# Sequence changes in a minibinder against an archaeal Roadblock/LAMTOR2 protein

The target was a Roadblock/LAMTOR2 domain-containing protein from Archaea.

Target sequence: MFKAAKSLVKKFATKVLDLDDTVKPLSHLELFEDYLDKFEFDTNTPDVLKFLNILKKKHLVDDIVVATQNGSSVVSTNGNSVTTAVSGAAMFNYIQSEHPKSESVMIKSNGQWNMIFPDKDKLYIVKASSDLSVTEMRSLAKEIDTFLETRNLN

Starting minibinder sequence: SEEEEENEAILLFLYRLKRELKQEGEGNEAVIARVEAIIQSGNLEEDIIVDLFRALLDRAVEKREEAQ

Predicted structure:
């Protein structure tokens, strides 16, 4: 996915430069490339903490906590992960008992979004200044799942 | 499929782009509206995305000229 996104950005940037019949100044080309660099992220690292911190930047989020659905912390970007995992799981499970088809819980408090969403046997608890779409939540969960699976972090 | 994976990558880029443009501050409203329209329509055809990238280039140039 992140590999396809990098190739995608380069593909469309090249087509803009090739299909435009207007000659672009070199300074405009450099400006465009500099802007597009904001969307390039290398997640190839063996270190789970580094990987999660790259994902924070990639998805513009402040904190990521990965928990089991029973509330045990698996990995996180912050040091208060045990409390967050327990309370997040309790909240999600309560809401799901009342609304069984719920795919996520999203709460905005004090200018920050707290988002809780499941994927397989895990629960993702994410804090950000702006909310994530369902598509983004699924992508984040899949990226983390793939990382953990590939490294056999059980 | 490859087509489904490419469309998902485009959609993820559009969502990230929208958030980035909002964090940059004022002046991106027209480009943000264009990104939102593409997301809502679900039409991710190549020429539509290329036009978006052209609008991004134009906006980046405009911002640089405003700063001078």
């Amino acid at each position: 996915m992140f590999k396809a996104a990098k190739s995608l950005v380069k593909k469309f940037a090249t087509k803009v430069l090739d299909l435009d019949d207007t000659v672009k100044p070199l300074s405009h080309l450099e400006l465009f490339e500099d802007y597009l660099d904001k969307f390039e992220f290398d997640t190839n690292t063996p270190d789970v903490l580094k990987f999660l911190n790259i994902l924070k930047k990639k998805h513009l989020v402040d904190d990521i906590v990965v928990a089991t659905q029973n509330g045990s912390s698996v990995v996180s970007t912050n040091g208060n992960s045990v409390t967050t995992a327990v309370s997040g799981a309790a909240m999600f499970n309560y809401i799901q008992s009342e609304h069984p088809k719920s795919e996520s819980v999203m709460i905005k408090s004090n200018g920050q979004w707290n988002m809780i969403f499941p994927d397989k046997d895990k629960l993702y608890i994410v804090k950000a200044s702006s909310d994530l779409s369902v598509t983004e939540m699924r992508s984040l969960a899949k990226e983390i799942d793939t990382f953990l699976e590939t490294r056999n972090l059980n | 499929s490859e087509e489904e994976e490419e469309n998902e990558a485009i959609l993820l880029f559009l969502y990230r782009l929208k958030r980035e443009l909002k964090q940059e501050g004022e002046g991106n409203e027209a480009v943000i509206a264009r990104v939102e329209a593409i997301i809502q329509s679900g039409n991710l055809e190549e020429d539509i995305i290329v036009d978006l990238f052209r609008a991004l280039l134009d906006r980046a140039v405009e911002k640089r000229e405003e700063a001078q």

All structures, and the effect of every change, were inferred from computational prediction rather than measured.

1. The first round changed binder tyrosine-free position 13, in helix 1, from phenylalanine to tyrosine. The predicted effect was negative, so the starting design remained the template, the best design so far and the basis for the next change. Phe13 had rested against Val9 and Phe39 of the target. Tyrosine keeps the ring but adds a hydroxyl, which may have been costly to bury between two nonpolar side chains. The variant could not be placed reliably on the target, so this explanation rested on the old contacts alone.

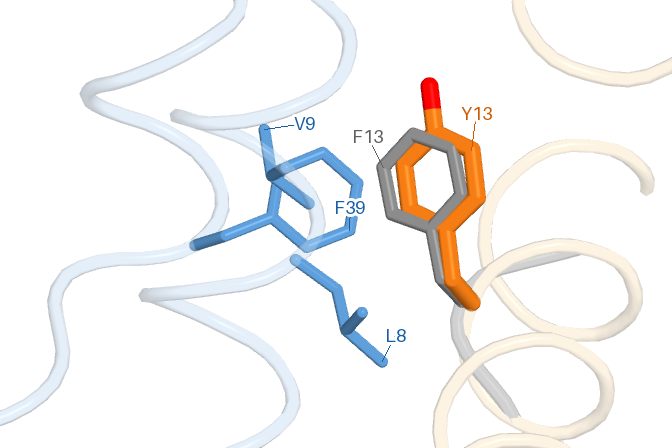
Phenylalanine 13 (gray) to tyrosine (orange), with target residues Leu8, Val9 and Phe39 in blue. Dashes in these pictures mark polar contacts in a single prediction; some don't hold up in repeat predictions, and the text doesn't count them.

2. Changing tyrosine 15 to tryptophan, also in helix 1, gave a design that ranked far worse. In the template, Tyr15 lay against target Ser133, Thr135 and Glu136, a polar patch where a loop runs into a helix. No dependable binding arrangement emerged with tryptophan. Its fused rings were possibly too large for this site.

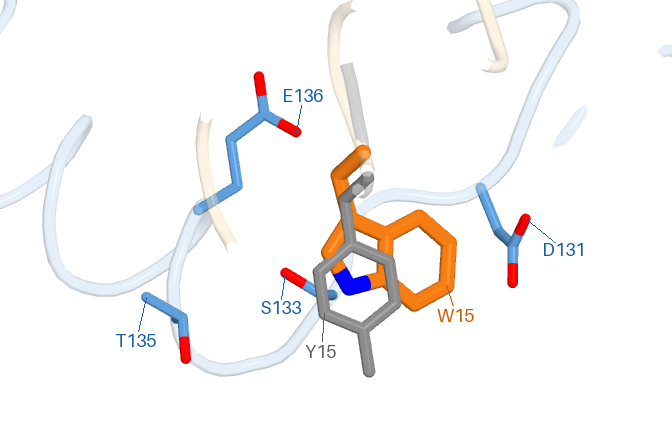
Tyrosine 15 to tryptophan, shown with target Asp131, Ser133, Thr135 and Glu136.

3. Arginine 16 in helix 1 was changed to leucine, and the variant was expected to be a much weaker binder. Arg16 had packed against target Phe39, Phe41 and Leu60 while hydrogen bonding to the backbone of Lys58. Leucine can supply a nonpolar surface, but its side chain is shorter and cannot donate that bond. The loss of reach and polarity may explain why the modelled complex became uncertain.

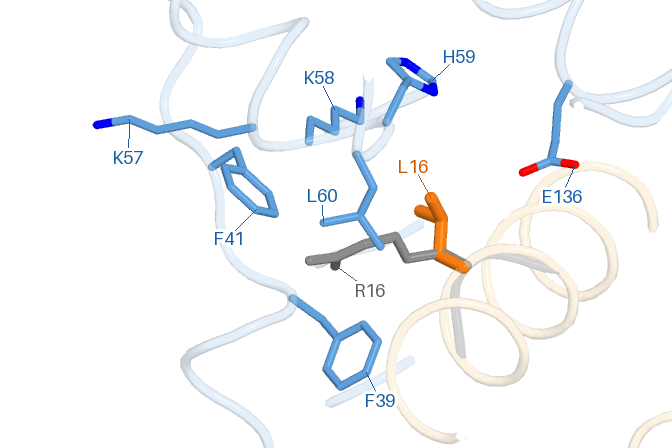
Arginine 16 to leucine, overlaid on the earlier design's pose, with target residues including Phe39, Phe41, Lys58 and Leu60.

4. In helix 3, phenylalanine 53 was changed to methionine. The design ranked better and became the template. Phe53 had contacted a hydrophobic patch formed by target Val9, Phe12, Ala13, Phe32 and Leu36, of which Met53 retained Phe12, Phe32 and Leu36. Elsewhere, binder Arg19 gained a hydrogen bond to the backbone of target Leu60, while binder Leu11 and Glu20 lost their packing against Thr135 and Lys38, respectively. Methionine thus did better while touching less of the patch. A flexible nonpolar chain may have fitted among the target's rings more easily than another rigid ring did.

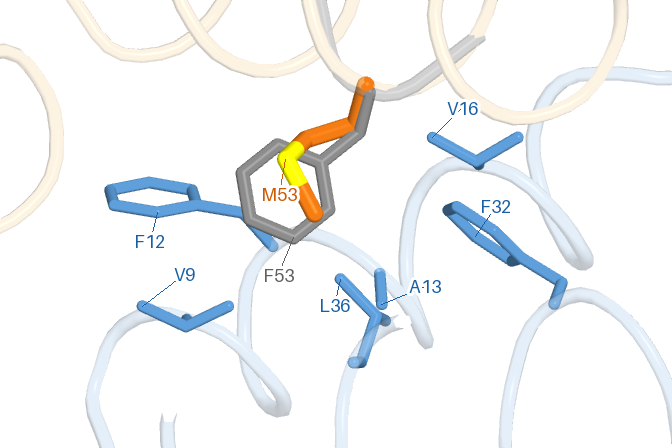
Phenylalanine 53 to methionine, among target Val9, Phe12, Ala13, Val16, Phe32 and Leu36.

5. On the new template, arginine 16 was changed to tryptophan, with a strongly negative predicted effect. Arg16 had still been lying against target Phe39 and Leu60 and bonding to the Lys58 backbone, whereas the variant had no well-defined position on the target. Tryptophan offers a broad surface and a hydrogen bond donor, but its rigid ring probably could not put that donor where the tip of arginine had reached.

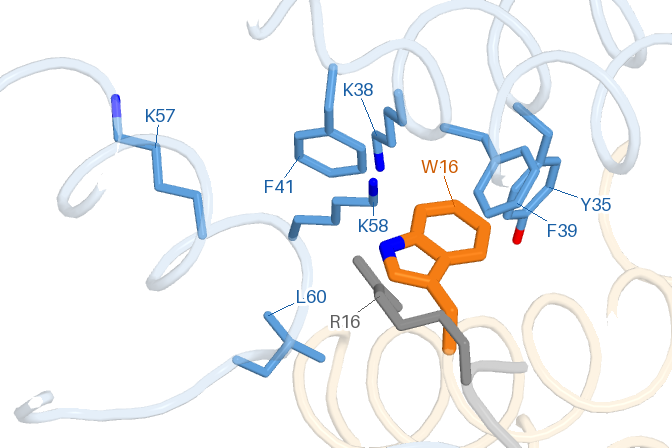
Arginine 16 to tryptophan, with nearby target residues including Phe39, Phe41, Lys58 and Leu60.

6. The change of glutamate 46 to isoleucine, in helix 3, ranked far worse than the template. Glu46 had packed against target Phe12 and Lys15 and formed a salt bridge with the lysine. The variant's structure was too uncertain for new contacts to be read. A likely cause was the removal of a negative charge facing Lys15, although the branched shape of isoleucine could also have contributed.

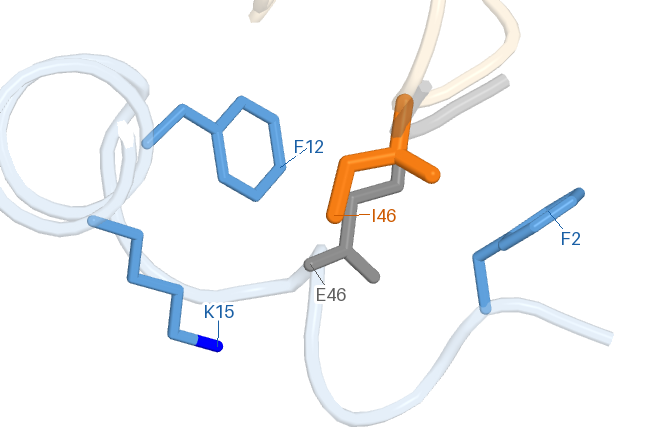
Glutamate 46 to isoleucine, shown with target Phe2, Phe12 and Lys15.

7. A change of arginine 54 to lysine, in helix 3, was expected to give a weaker binder. Arg54 had leaned on target Val16, which Lys54 only grazed. Since both side chains are positively charged, the difference may have come from shape, with the longer arginine covering the valine more effectively.

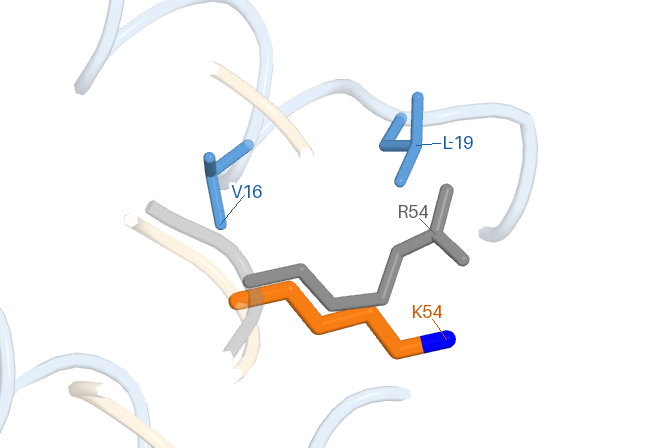
Arginine 54 to lysine, beside target Val16 and Leu19.

8. Tyrosine 15 was changed to histidine, and the predicted effect was negative. His15 kept the packing against target Ser133, Thr135 and Glu136 and added a hydrogen bond to Ser133. Binder Leu12, Leu17 and Arg19 also gained contacts, with target Phe2, Tyr35 and Leu132 respectively. These gains did not explain the outcome. Together with round 2, the result showed that tyrosine was preferred to both a smaller and a larger aromatic side chain.

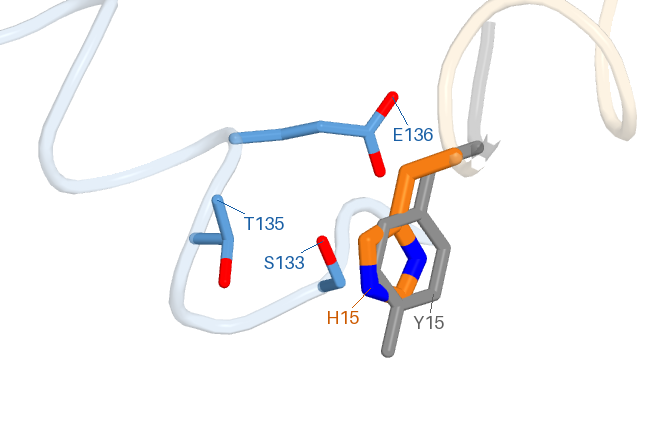
Tyrosine 15 to histidine, with target Ser133, Thr135 and Glu136.

9. When glutamate 20 in helix 1 was changed to tyrosine, the design ranked worse. Glu20 had formed a salt bridge with target Lys38 and touched Phe39. Tyr20 hydrogen bonded to Lys38 and spread over Tyr35, Lys38 and Phe39. Around it, binder Arg16 traded packing against target Leu60 for packing against Lys58 and a bond to the Phe39 backbone, and binder Arg19 gained a bond to the Asp131 backbone. Binder Glu24, however, lost both its hydrogen bond and its packing with target Tyr35. The bulky ring may have made its contacts at the expense of more useful ones nearby.

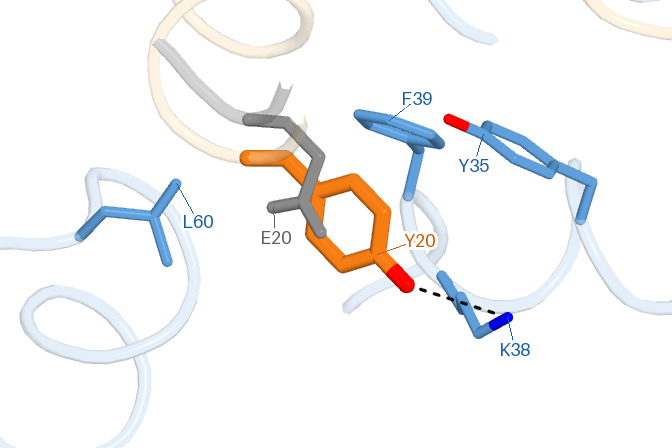
Glutamate 20 to tyrosine, with target Tyr35, Lys38, Phe39 and Leu60.

10. Arginine 16 to leucine was tried again, now on the template carrying Met53. Once more the predicted effect was strongly negative. No trustworthy complex was obtained without the arginine, which had joined packing against target Phe39 and Leu60 to a bond with the Lys58 backbone. The change in helix 3 had evidently not relieved the need for this residue in helix 1.

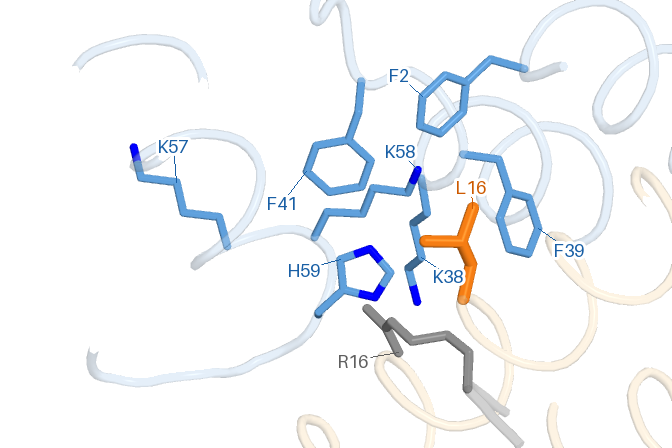
Arginine 16 to leucine, with target residues including Phe39, Phe41, Lys58 and His59.

11. Leucine 57 in helix 3 was changed to arginine. This variant was expected to be a far weaker binder. Leu57 had sat against target Phe32, at the hydrophobic patch also used by binder Met53. The placement of the variant was uncertain, but a long, charged side chain was presumably a poor substitute for a compact nonpolar one on this surface.

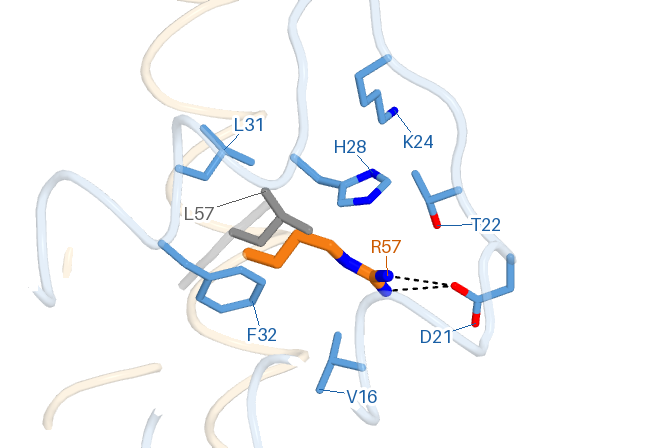
Leucine 57 to arginine, with target residues including Lys24, His28, Leu31 and Phe32.

12. With arginine 19 in helix 1 changed to histidine, the design ranked far worse. Arg19 had hydrogen bonded to the backbone of target His59 and Leu60, packed against Leu60 and formed a salt bridge with Glu136. Histidine is shorter and mostly uncharged at neutral pH, so it probably could not span these partners. The prediction gave no reliable geometry in which to check this.

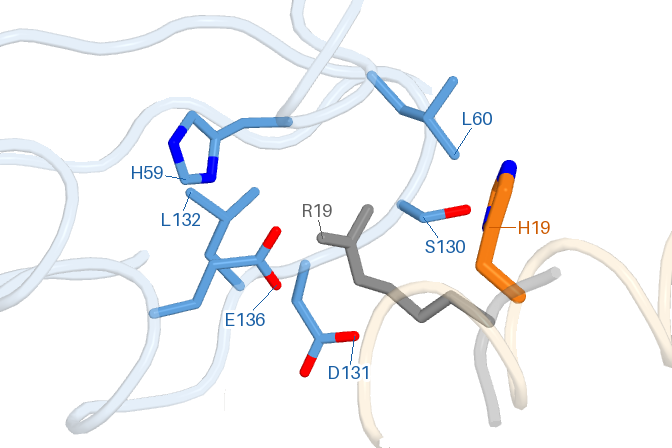
Arginine 19 to histidine, with target His59, Leu60, Ser130, Asp131, Leu132 and Glu136.

13. Changing arginine 54 to glutamate had a negative predicted effect. Like the lysine of round 7, Glu54 scarcely reached target Val16. In helix 1, binder Arg19 gained a contact with target Leu132, but binder Glu20 lost its salt bridge to Lys38 and binder Glu24 lost its hold on Tyr35. Because replacements of either charge fared worse, the reach of arginine toward Val16 seemed a better explanation than charge alone.

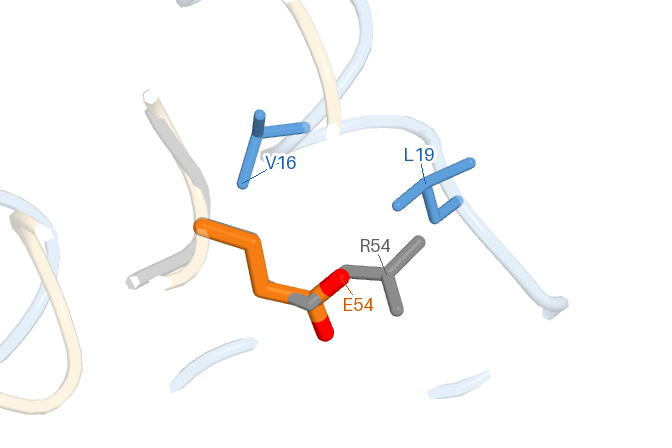
Arginine 54 to glutamate, beside target Val16 and Leu19.

14. Leucine 17 in helix 1 was changed to tyrosine, and a much weaker binder was predicted. Leu17 had packed against target Phe39, whereas Tyr17 lay against Tyr35. Binder Met53 picked up a contact with target Val9, but binder Glu24 lost its hydrogen bond and packing with Tyr35 as well as its salt bridge with Lys38. As in round 9, a new ring near target Tyr35 appeared to displace Glu24, and here it also gave up the contact with Phe39.

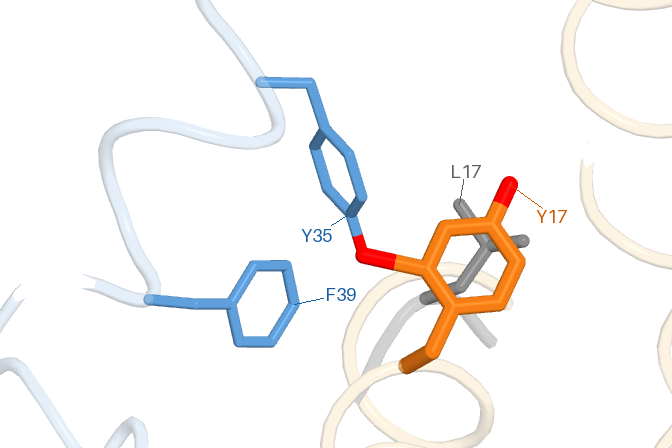
Leucine 17 to tyrosine, with target Tyr35 and Phe39.

15. Glutamate 20 was changed to glutamine. The predicted effect was positive, and Gln20 joined Met53 in the template. Glutamine kept the contact with target Phe39 but gave up the salt bridge to Lys38, as did binder Glu24. Binder Arg19 exchanged its bond to the backbone of target Leu60 for one to the backbone of Asp131, binder Gln23 came against target Leu60, and binder Tyr15 lost contact with Thr135. The salt bridges to Lys38 were therefore dispensable in this setting. Unlike tyrosine, glutamine removed the charge without adding bulk, which may have let helix 1 settle while Glu24 stayed on Tyr35.

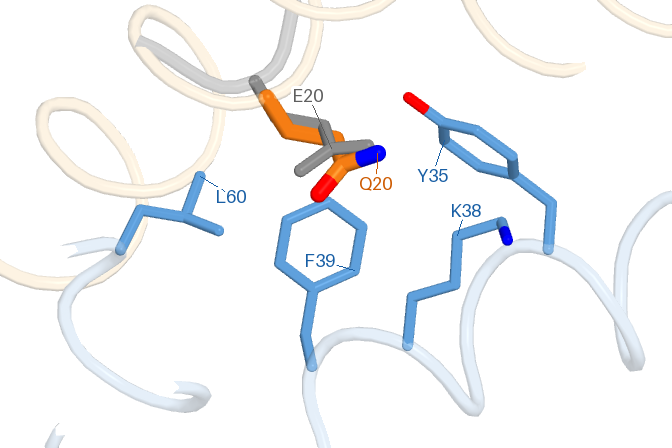
Glutamate 20 to glutamine, with target Tyr35, Lys38, Phe39 and Leu60.

16. In the binder's helix 3, alanine 60 was changed to leucine. The variant was expected to be a stronger binder and was carried forward as the template. Ala60 had touched only target Leu31, while the leucine reached both Leu31 and Tyr35. Binder Leu56 also gained a contact with Tyr35, although Met53 lost one with target Val16. The larger nonpolar side chain probably filled space that alanine had left open, extending the packing along the target helix.

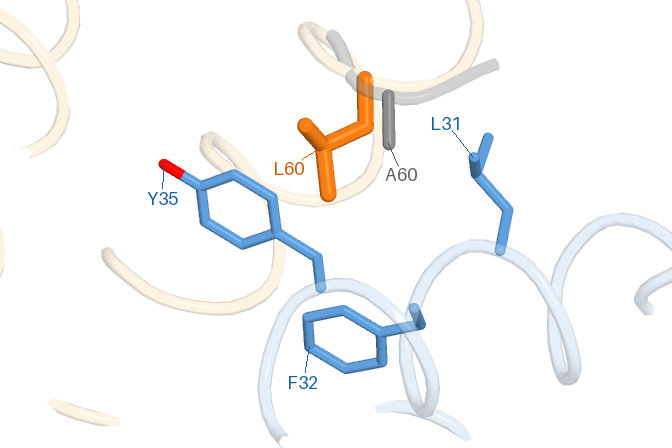
Binder alanine 60 to leucine, with target Leu31, Phe32 and Tyr35.

17. The change of glutamate 46 to aspartate ranked about level with the template and was not kept. Glu46 had packed against target Lys15 and formed a salt bridge with it. Asp46 paired with both Lys11 and Lys15 and touched Phe12. Set beside the isoleucine of round 6, this suggested that a negative charge mattered more here than the length of the side chain bearing it.

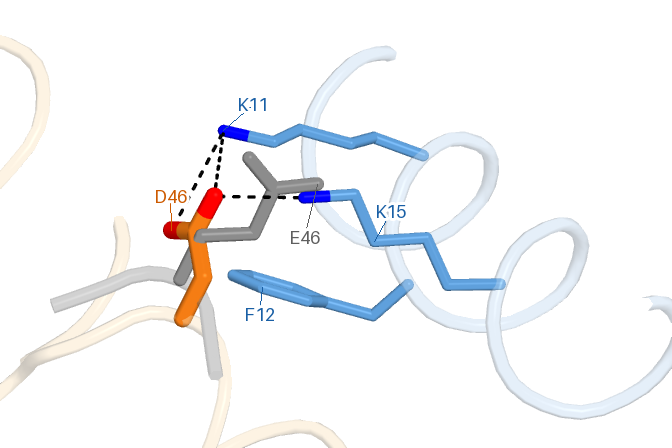
Glutamate 46 to aspartate, with target Lys11, Phe12 and Lys15.

The best design overall was the template from round 16, which combined phenylalanine 53 to methionine, glutamate 20 to glutamine and alanine 60 to leucine. It ranked far better than the starting design, and its interface was predicted with confidence.

Final sequence: SEEEEENEAILLFLYRLKRQLKQEGEGNEAVIARVEAIIQSGNLEEDIIVDLMRALLDRLVEKREEAQ

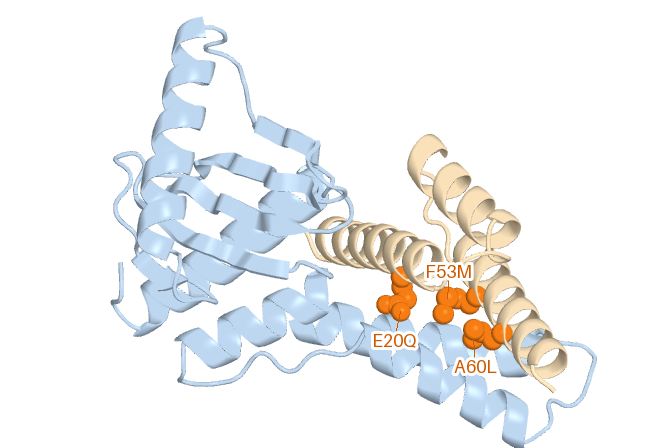
The final complex, with the target in pale blue, the binder in pale orange and the side chains that differ from the start as orange spheres.

The predictions favored a binder that met this target with helices 1 and 3. In helix 1 they favored arginine at positions 16 and 19, long enough to bond to the target backbone at Lys58, His59 and Asp131, with Arg19 also pairing with Glu136. Binder Phe13 and Leu17 supplied nonpolar packing against target Phe39, Tyr15 suited the patch at Ser133 and Glu136, and neutral glutamine was preferred at position 20. In helix 3 they favored an acidic residue at position 46, facing target Lys15, and arginine at position 54, against Val16. Nonaromatic hydrophobic side chains at binder positions 53, 57 and 60 covered target Leu31, Phe32, Tyr35 and Leu36.

The predictions disfavored replacing those arginines, exchanging the ring at position 15, placing arginine at 57 or isoleucine at 46, and introducing tyrosine at 13, 17 or 20. Variants seen to lose the contact between binder Glu24 and target Tyr35 consistently ranked worse, although Glu24 itself was never changed. Added bulk was favored only at binder position 60, where it appeared to extend an existing hydrophobic contact.